# Reshaping a minibinder against a 3'-5' exonuclease

The target was a 3'-5' exonuclease, or possibly one domain of it.

Target sequence: MKTLPNTQQLQAFETFVSAFDFMLCVDLEATCDELMESETPRALIVRPDEMETIEIGLAVVDLRTLETVEMFQRYVRPALHPTLTEFCTSLTSIKQADVDAAQAFSEVAMEVTALLQKYPSALWGSWGHYDADQLAADVLRANCRPILPGIAYLDLERRYCEIFACPSLGLRPAVEALGLAWSGRYHRGIDDARNLANMVTLLLEKARCIS

Starting minibinder: MSEEARESIERFSRRFDQKFEHYRRKLAEKDDDGSMTPEKWKRMERNWREVKREALEEYKGRL

Modelled complex:
Amino acid sequence: MKTLPNTQQLQAFETFVSAFDFMLCVDLEATCDELMESETPRALIVRPDEMETIEIGLAVVDLRTLETVEMFQRYVRPALHPTLTEFCTSLTSIKQADVDAAQAFSEVAMEVTALLQKYPSALWGSWGHYDADQLAADVLRANCRPILPGIAYLDLERRYCEIFACPSLGLRPAVEALGLAWSGRYHRGIDDARNLANMVTLLLEKARCIS
Amino acid sequence: MSEEARESIERFSRRFDQKFEHYRRKLAEKDDDGSMTPEKWKRMERNWREVKREALEEYKGRL
């Protein structure tokens, strides 16, 4: 992958996000299942259409100072499939006890809404559109008020790939390609959100240095 | 089949594929020791496609 940015794309990114005062960098973990070693296909315990968010990680970046000013993390108790599969625990390192002690999605969504009130003129972003689609599914399943209502959304993976003219890639490789060291545990919502925020601030620093 | 039903089926199919790709990416990034061989990847993809086929037929039956 070439690490030289397209200057026009990098400036467009900066111009767009600088219309806001804050960016909420979001990462999710969800219930999941896999039958990789099964010889006979069978119904998954957790089907893709039944995945439920079990961790919300959120980092708030002040877009004027480029500092992360708040970290927010919550586990979420899944309703449809409350028992985590061994595969899910292995992939995410989220334990059954973490989700058993957690509040339901609707309650966590209210906490995110309350957090959002502290940060007027915000947008939010994630690494790929998956997180936006998963949250929409969670809201629908819980029949609760929308999470992050009225907040502009940005697919940060798409923007990154446009800036660097590269194919789709994971968050950690993208972070490391910029010369940033990965901080914390990979595939944990809070740690992924932190690294996403660090990437955003580096991109904005680069854009502002060449303007 | 109505146009609305076709569009609904396409959305379900895309969301299923999106989740598979998200998941596949996480597995690949966690695989530090190369234990996920090309043969294991192909088997996983076949199992996933079969689960998708069954889920899609069930979904169509609800329309």

Every structure and change in binding described here was predicted by a computational model, not observed in an experiment.

## The first helix and the target's Glu29

We began with leucine in place of Lys26, on the binder's first helix, and predicted affinity fell sharply. The lysine had formed a salt bridge with the target's Glu29, rested against Leu91 and His187, and made a backbone hydrogen bond to His187. The leucine variant could not be placed reliably, perhaps because a hydrocarbon side chain offers the glutamate no partner.

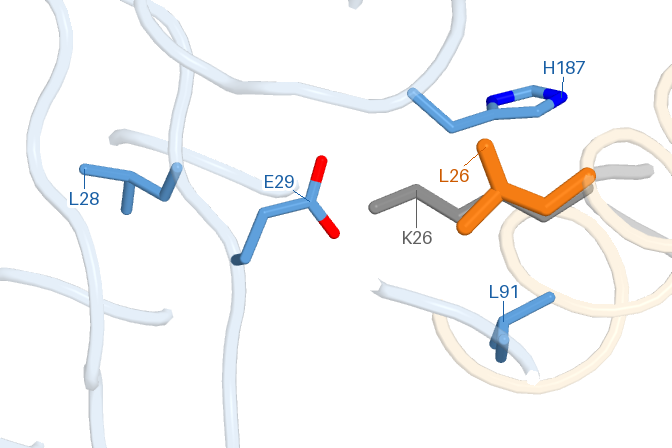
Leucine in place of Lys26 near the target's Glu29, Leu91 and His187, with the old side chain gray, the new one orange and target residues blue. These views use one predicted model apiece and draw its polar contacts as dashes; the text goes by what most predictions agree on, which may be fewer bonds.

Asparagine in place of Lys26 also brought a large predicted loss, again with no dependable binding geometry. Asparagine is polar but short and neutral, so the site seemed to need lysine's charge, its reach, or both.

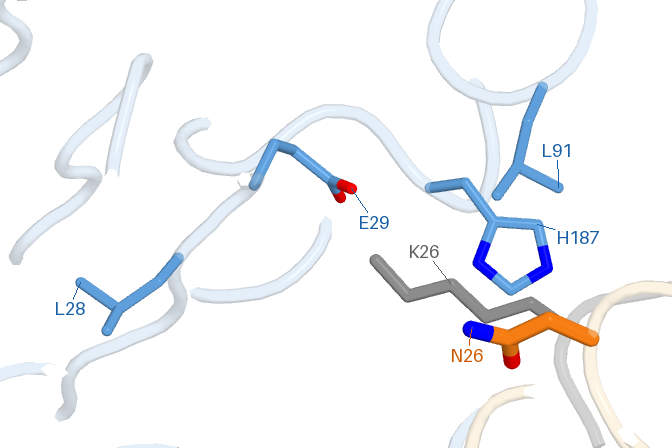
Asparagine in place of Lys26, with the target's Glu29, Leu91 and His187.

The next variant had isoleucine in place of both Arg25 and Lys30 on the first helix, with tyrosine in place of Arg43 and histidine in place of Arg62 on the second. The calculation strongly disfavored it. Arg25 had paired with the target's Glu157 and hydrogen-bonded to Ser168 and the Leu169 backbone. Lys30 had bonded to the backbone of the target's Ser90 and Leu91, and Arg43 to that of Glu39; Arg62 had no lasting contact. Isoleucine side chains cannot make such bonds, but with an uncertain pose, no single swap could be blamed.

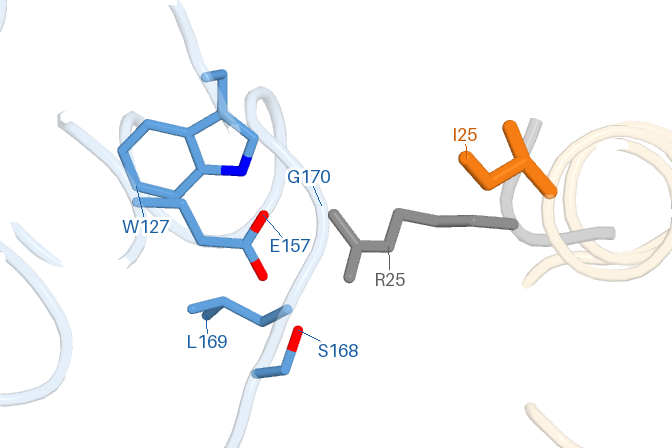
Isoleucine in place of Arg25, overlaid on the earlier pose near the target's Glu157, Ser168 and Leu169.

## Positions along both helices

Alanine in place of Glu50, on the second helix, left predicted affinity essentially unchanged. Neither side chain held on to the target. The binder's Lys26 lost its backbone bond to His187, which suggested that bond was dispensable. The starting design remained the incumbent, our best so far.

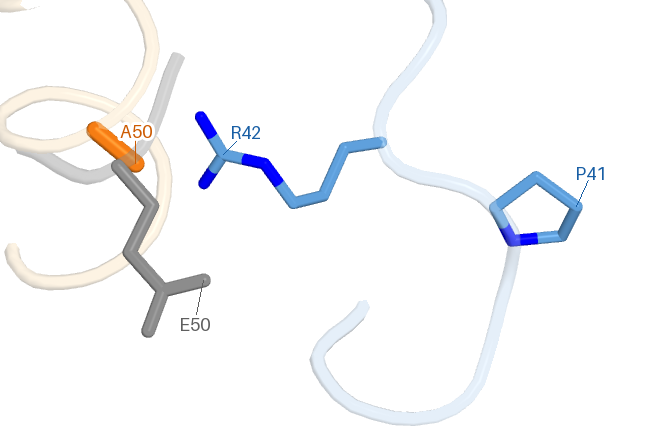
Alanine in place of Glu50, near the target's Pro41 and Arg42.

Leucine in place of Phe16, proline in place of Lys26 and alanine in place of Glu58 were together predicted to bind far more weakly. Phe16, on the first helix, had lain against the target's Pro48, and Glu58, on the second, had paired with Arg47. No trustworthy pose emerged. Proline both removes the charge at position 26 and disrupts helices, making it a likely, though unproven, culprit.

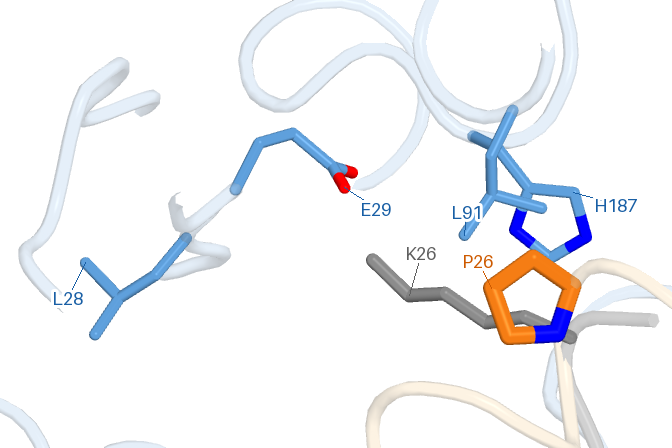
Proline in place of Lys26, overlaid on the earlier pose near the target's Glu29, Leu91 and His187.

Then came proline in place of Phe16, phenylalanine in place of Leu27 and leucine in place of Ala55, a combination the calculation disfavored. Leu27 had rested on the target's Phe87, while Ala55, on the second helix, had only grazed Arg47. A kinked first helix or crowding by the larger side chains might explain the loss, but the pose was too uncertain to tell.

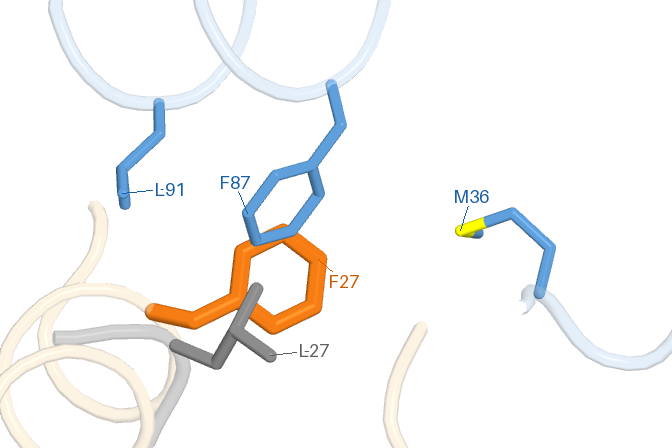
Phenylalanine in place of Leu27, with the target's Met36, Phe87 and Leu91.

## The second helix and the target's loop from Leu35 to Arg47

Histidine in place of Lys40 produced a predicted gain. The lysine, early in the second helix, had found no regular partner. Histidine hydrogen-bonded to the backbone of the target's Leu35 and settled against Met36 and Glu37, while the binder's Asn47 picked up contacts with Pro41 and the Arg42 backbone. A compact ring that can both pack and hydrogen-bond probably suited this loop better than a flexible chain. Lys26 again gave up its backbone bond, and this variant became the incumbent.

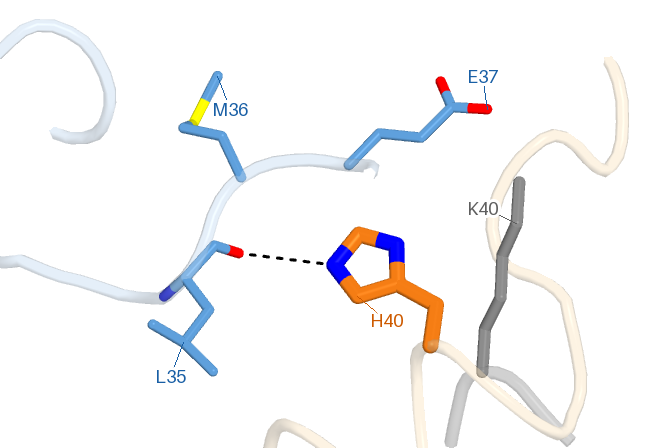
Histidine in place of Lys40, with the target's Leu35, Met36 and Glu37.

With glutamate in place of Val51, farther along that helix, predicted binding was about the same. Valine had touched the target's Leu44 and Arg47. Glutamate stayed against Leu44, bonded to its backbone and formed a salt bridge with Arg47, while the binder's Asn47 left Pro41. The cost of stripping water from the charges may have offset the new bonds. The incumbent kept its valine.

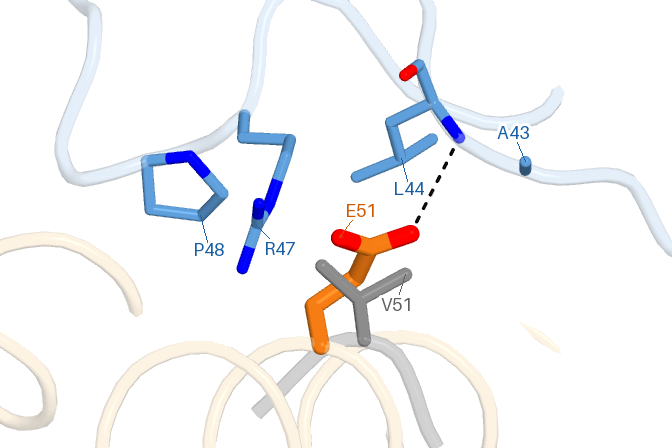
Glutamate in place of Val51, with the target's Leu44, Arg47 and Pro48.

## Contacts from Tyr130 to Pro48

Another variant combined valine in place of Tyr23, glutamate in place of Lys30, threonine in place of Asn47 and lysine in place of Arg49. Predicted affinity fell. Tyr23, in the middle of the first helix, had nestled among the target's Cys32, Met51, Leu91 and Tyr130, hydrogen-bonding to the last; valine reached only Met51 and Phe87. Glu30 traded the Ser90 and Leu91 backbone for the target's His187, Thr47 retained only Leu35, and position 49 stayed out of contact. The binder's Lys19, Arg25 and His40 also lost hydrogen bonds, so the damage may have been shared.

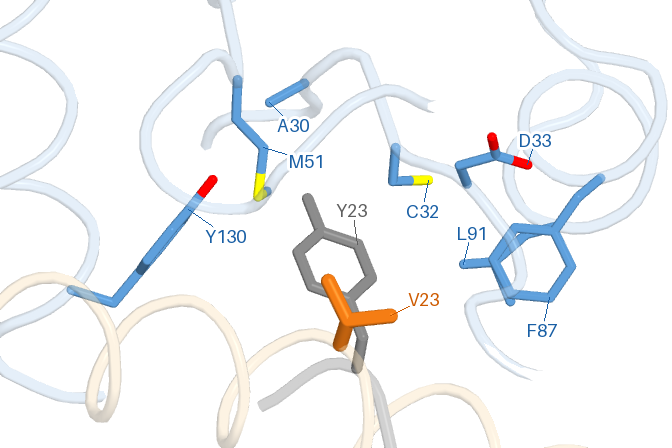
Valine in place of Tyr23, among the target's Cys32, Met51, Phe87, Leu91 and Tyr130.

Asparagine in place of Phe16, proline in place of Ser35 and methionine in place of Glu54 were predicted to diminish binding greatly. Asparagine merely brushed the target's Pro48 and Asp49. Position 35, in the binder's connecting loop, lost a faint touch on Glu37, and position 54, on the second helix, had no stable contact either way. The binder's Asn47 also released Pro41 and Arg42. Aromatic rings pack well against proline, so losing Phe16 plausibly mattered, though a stiffened loop could have contributed.

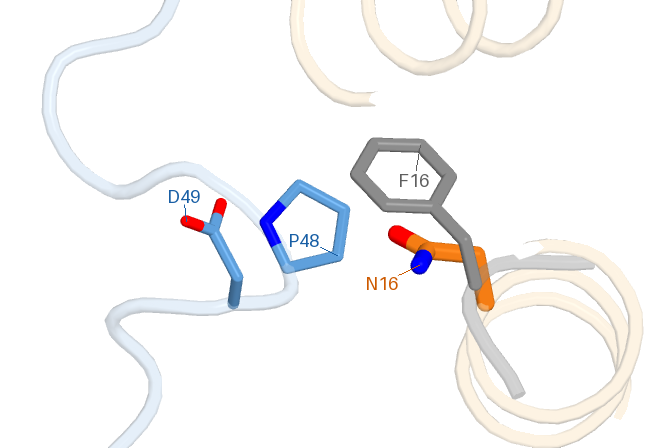
Asparagine in place of Phe16, beside the target's Pro48 and Asp49.

On its own, threonine in place of Asn47 was predicted to bind more weakly. Asparagine had packed against the target's Leu35 and Pro41 and bonded to the Arg42 backbone, whereas threonine only skimmed Leu35 and Glu37. The binder's His40 lost its hold on Leu35 and Glu37, and its Glu58 came near the like-charged Asp49. In this setting, the shorter, branched side chain apparently loosened the second helix's grip.

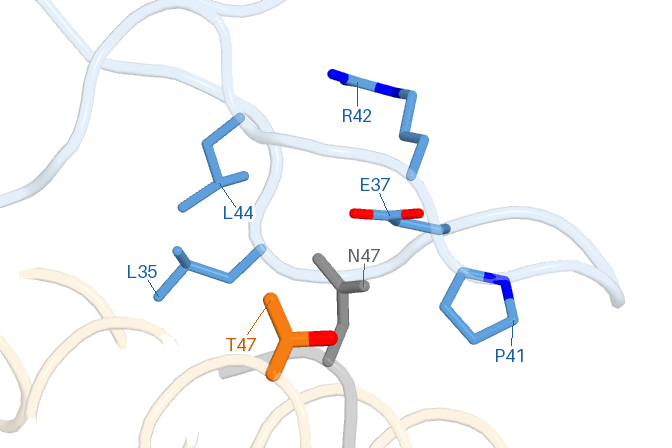
Threonine in place of Asn47, with the target's Leu35, Glu37, Pro41 and Arg42.

## The first helix from Asp133 to Phe87

Three first-helix swaps came next: phenylalanine in place of Tyr23, lysine in place of Arg25 and leucine in place of Glu29. The result was a predicted loss. Phenylalanine kept most of the packing but, lacking a hydroxyl, lost the target's Tyr130. Lysine preserved the bonds to Glu157 and Ser168 but missed the Leu169 backbone. Leucine abandoned Tyr186, which the binder's Glu29 had both touched and hydrogen-bonded. Each swap removed a polar contact, and their costs could not be separated.

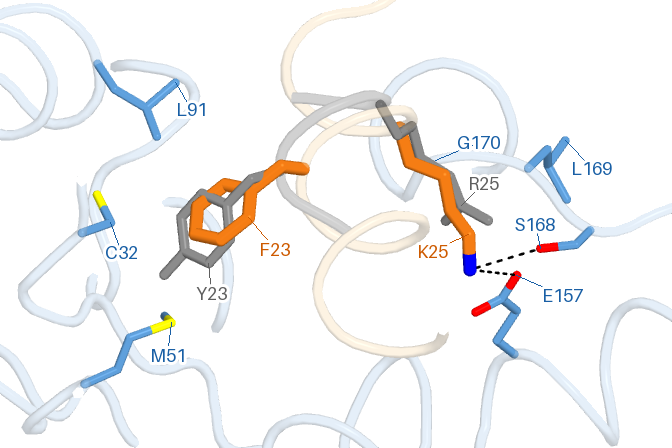
Lysine in place of Arg25 and phenylalanine in place of Tyr23, with the target's Cys32, Met51, Leu91, Glu157 and Leu169.

Tyrosine in place of Lys26 was heavily disfavored by the calculation, and the binder's position became uncertain. A ring might have packed on the target's Leu91 and His187, but could not replace the salt bridge to Glu29. Aliphatic, polar and aromatic replacements had now fared alike, pointing to the positive charge they all lacked.

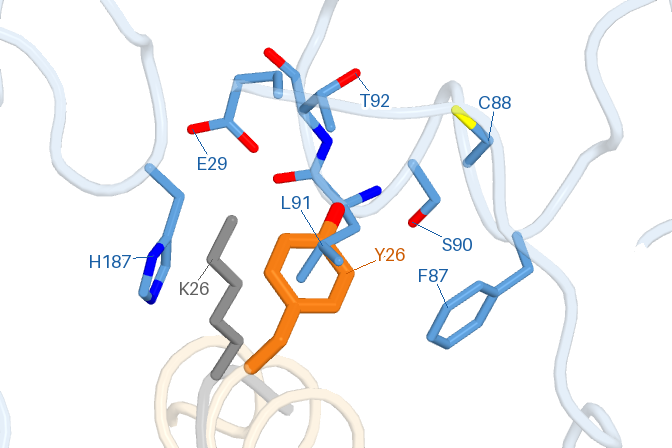
Tyrosine in place of Lys26, overlaid on the earlier pose near the target's Glu29, Leu91 and His187.

We then saw alanine in place of Glu4, glutamine in place of Ala5, arginine in place of Gln18 and valine in place of Leu27, all on the first helix. Predicted affinity rose. Gln18 had hardly reached the target's Asp133, but arginine formed a salt bridge with it and lay against His129. Valine maintained the Phe87 contact, and positions 4 and 5 stayed clear of the target. Elsewhere, the binder's Glu54 paired with Arg47 and its Trp48 met Met51, while its Asn47 slipped off Leu35 and Pro41. Arg18 was an appealing explanation, but was never tested alone. All four swaps entered the incumbent.

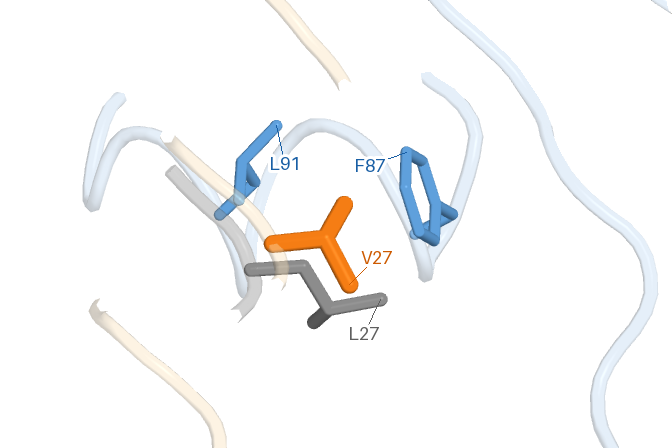
Valine in place of Leu27, beside the target's Phe87 and Leu91.

## Around the target's Leu44 and Arg47

Valine in place of Arg15, threonine in place of Asn47 and glutamate in place of Val51 were jointly predicted to boost binding. On the first helix, valine touched the target's Asp133, as arginine had. Asn47 had by now been only grazing Glu34 and Leu35, and threonine found the target's Leu44. Glu51 kept valine's packing on Arg47 and Pro48, adding Leu44 and a salt bridge to Arg47.

Earlier, the threonine alone had brought a predicted loss, and the glutamate no real change. Perhaps asparagine now had little left to lose, or the swaps cooperated, or Val15 supplied the gain. All three were carried forward.

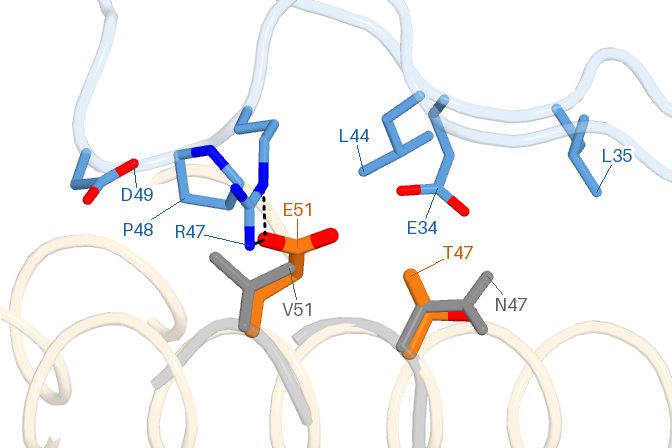
Glutamate in place of Val51 and threonine in place of Asn47, with the target's Leu44, Arg47 and Pro48.

## The binder's N-terminus and central positions

Alanine in place of Ser8, near the start of the first helix, made no appreciable difference to predicted affinity. Neither residue engaged the target, and the incumbent stood.

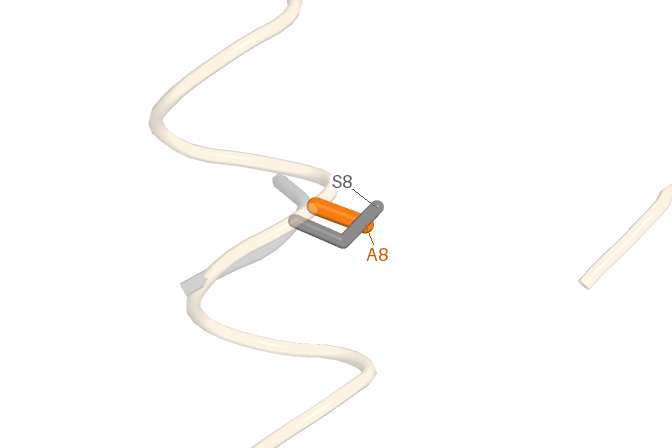
Alanine in place of Ser8, with no target residue close enough to draw.

Tryptophan in place of Arg25, isoleucine in place of Trp48 and tyrosine in place of Glu51 gave a steep predicted loss. Trp25 still lay on the target's Leu169 and Gly170 but lost arginine's polar bonds, including the bridge to Glu157. On the second helix, Trp48 had bonded to the target's Glu34 and covered Pro48 and Met51; isoleucine touched only Leu35. Tyr51 kept only Leu44. The binder shifted, pulling its Tyr23 off Tyr130 and its Val27 off Phe87. Greasy contacts seemingly could not replace the lost anchors.

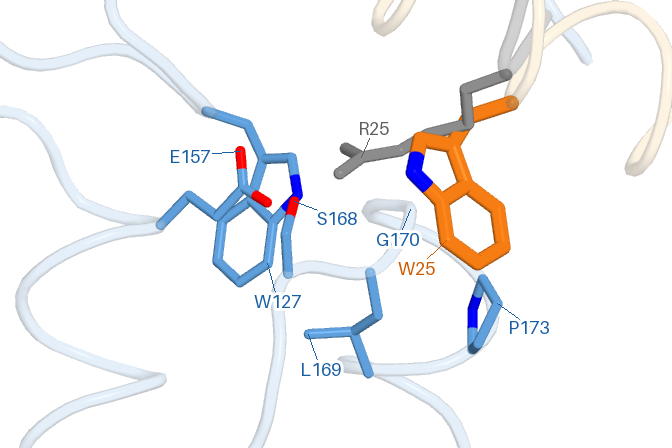
Tryptophan in place of Arg25, with the target's Glu157, Ser168, Leu169 and Gly170.

## The interface as a whole

The best design carried Ala4, Gln5, Val15, Arg18, Val27, His40, Thr47 and Glu51. It was predicted to bind far more tightly than the start, with a confidently modelled interface.

Final minibinder: MSEAQRESIERFSRVFDRKFEHYRRKVAEKDDDGSMTPEHWKRMERTWREEKREALEEYKGRL

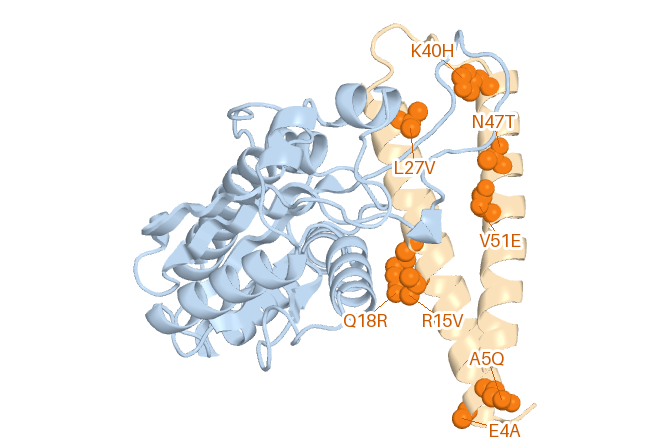
The final complex, with the target pale blue, the binder pale orange and side chains that differ from the start as orange spheres.

Above all, the predictions favored lysine at binder position 26, facing the target's Glu29. They also favored histidine at 40, against the Leu35 to Glu37 loop. Both preferences rested on single swaps.

The remaining evidence came mostly from combinations. Favored designs offered Arg18 and Arg25 to the target's Asp133 and Glu157, and Glu51 and Glu54 to its Arg47. Their aromatic Phe16, Tyr23 and Trp48 covered the patch around the target's Pro48, Met51 and Tyr130, while a small hydrophobic Val27 sufficed against Phe87. The binder's Glu29 and Lys30 supplied hydrogen bonds to Tyr186 and the Ser90 backbone, and threonine at 47 was favored only alongside other swaps.

The calculation argued against neutral residues at binder position 26, and against combinations that introduced prolines, shrank the aromatics or traded hydrogen-bonding side chains for hydrophobic ones. Alanine at the noncontacting positions 8 and 50 left predicted binding about where it was.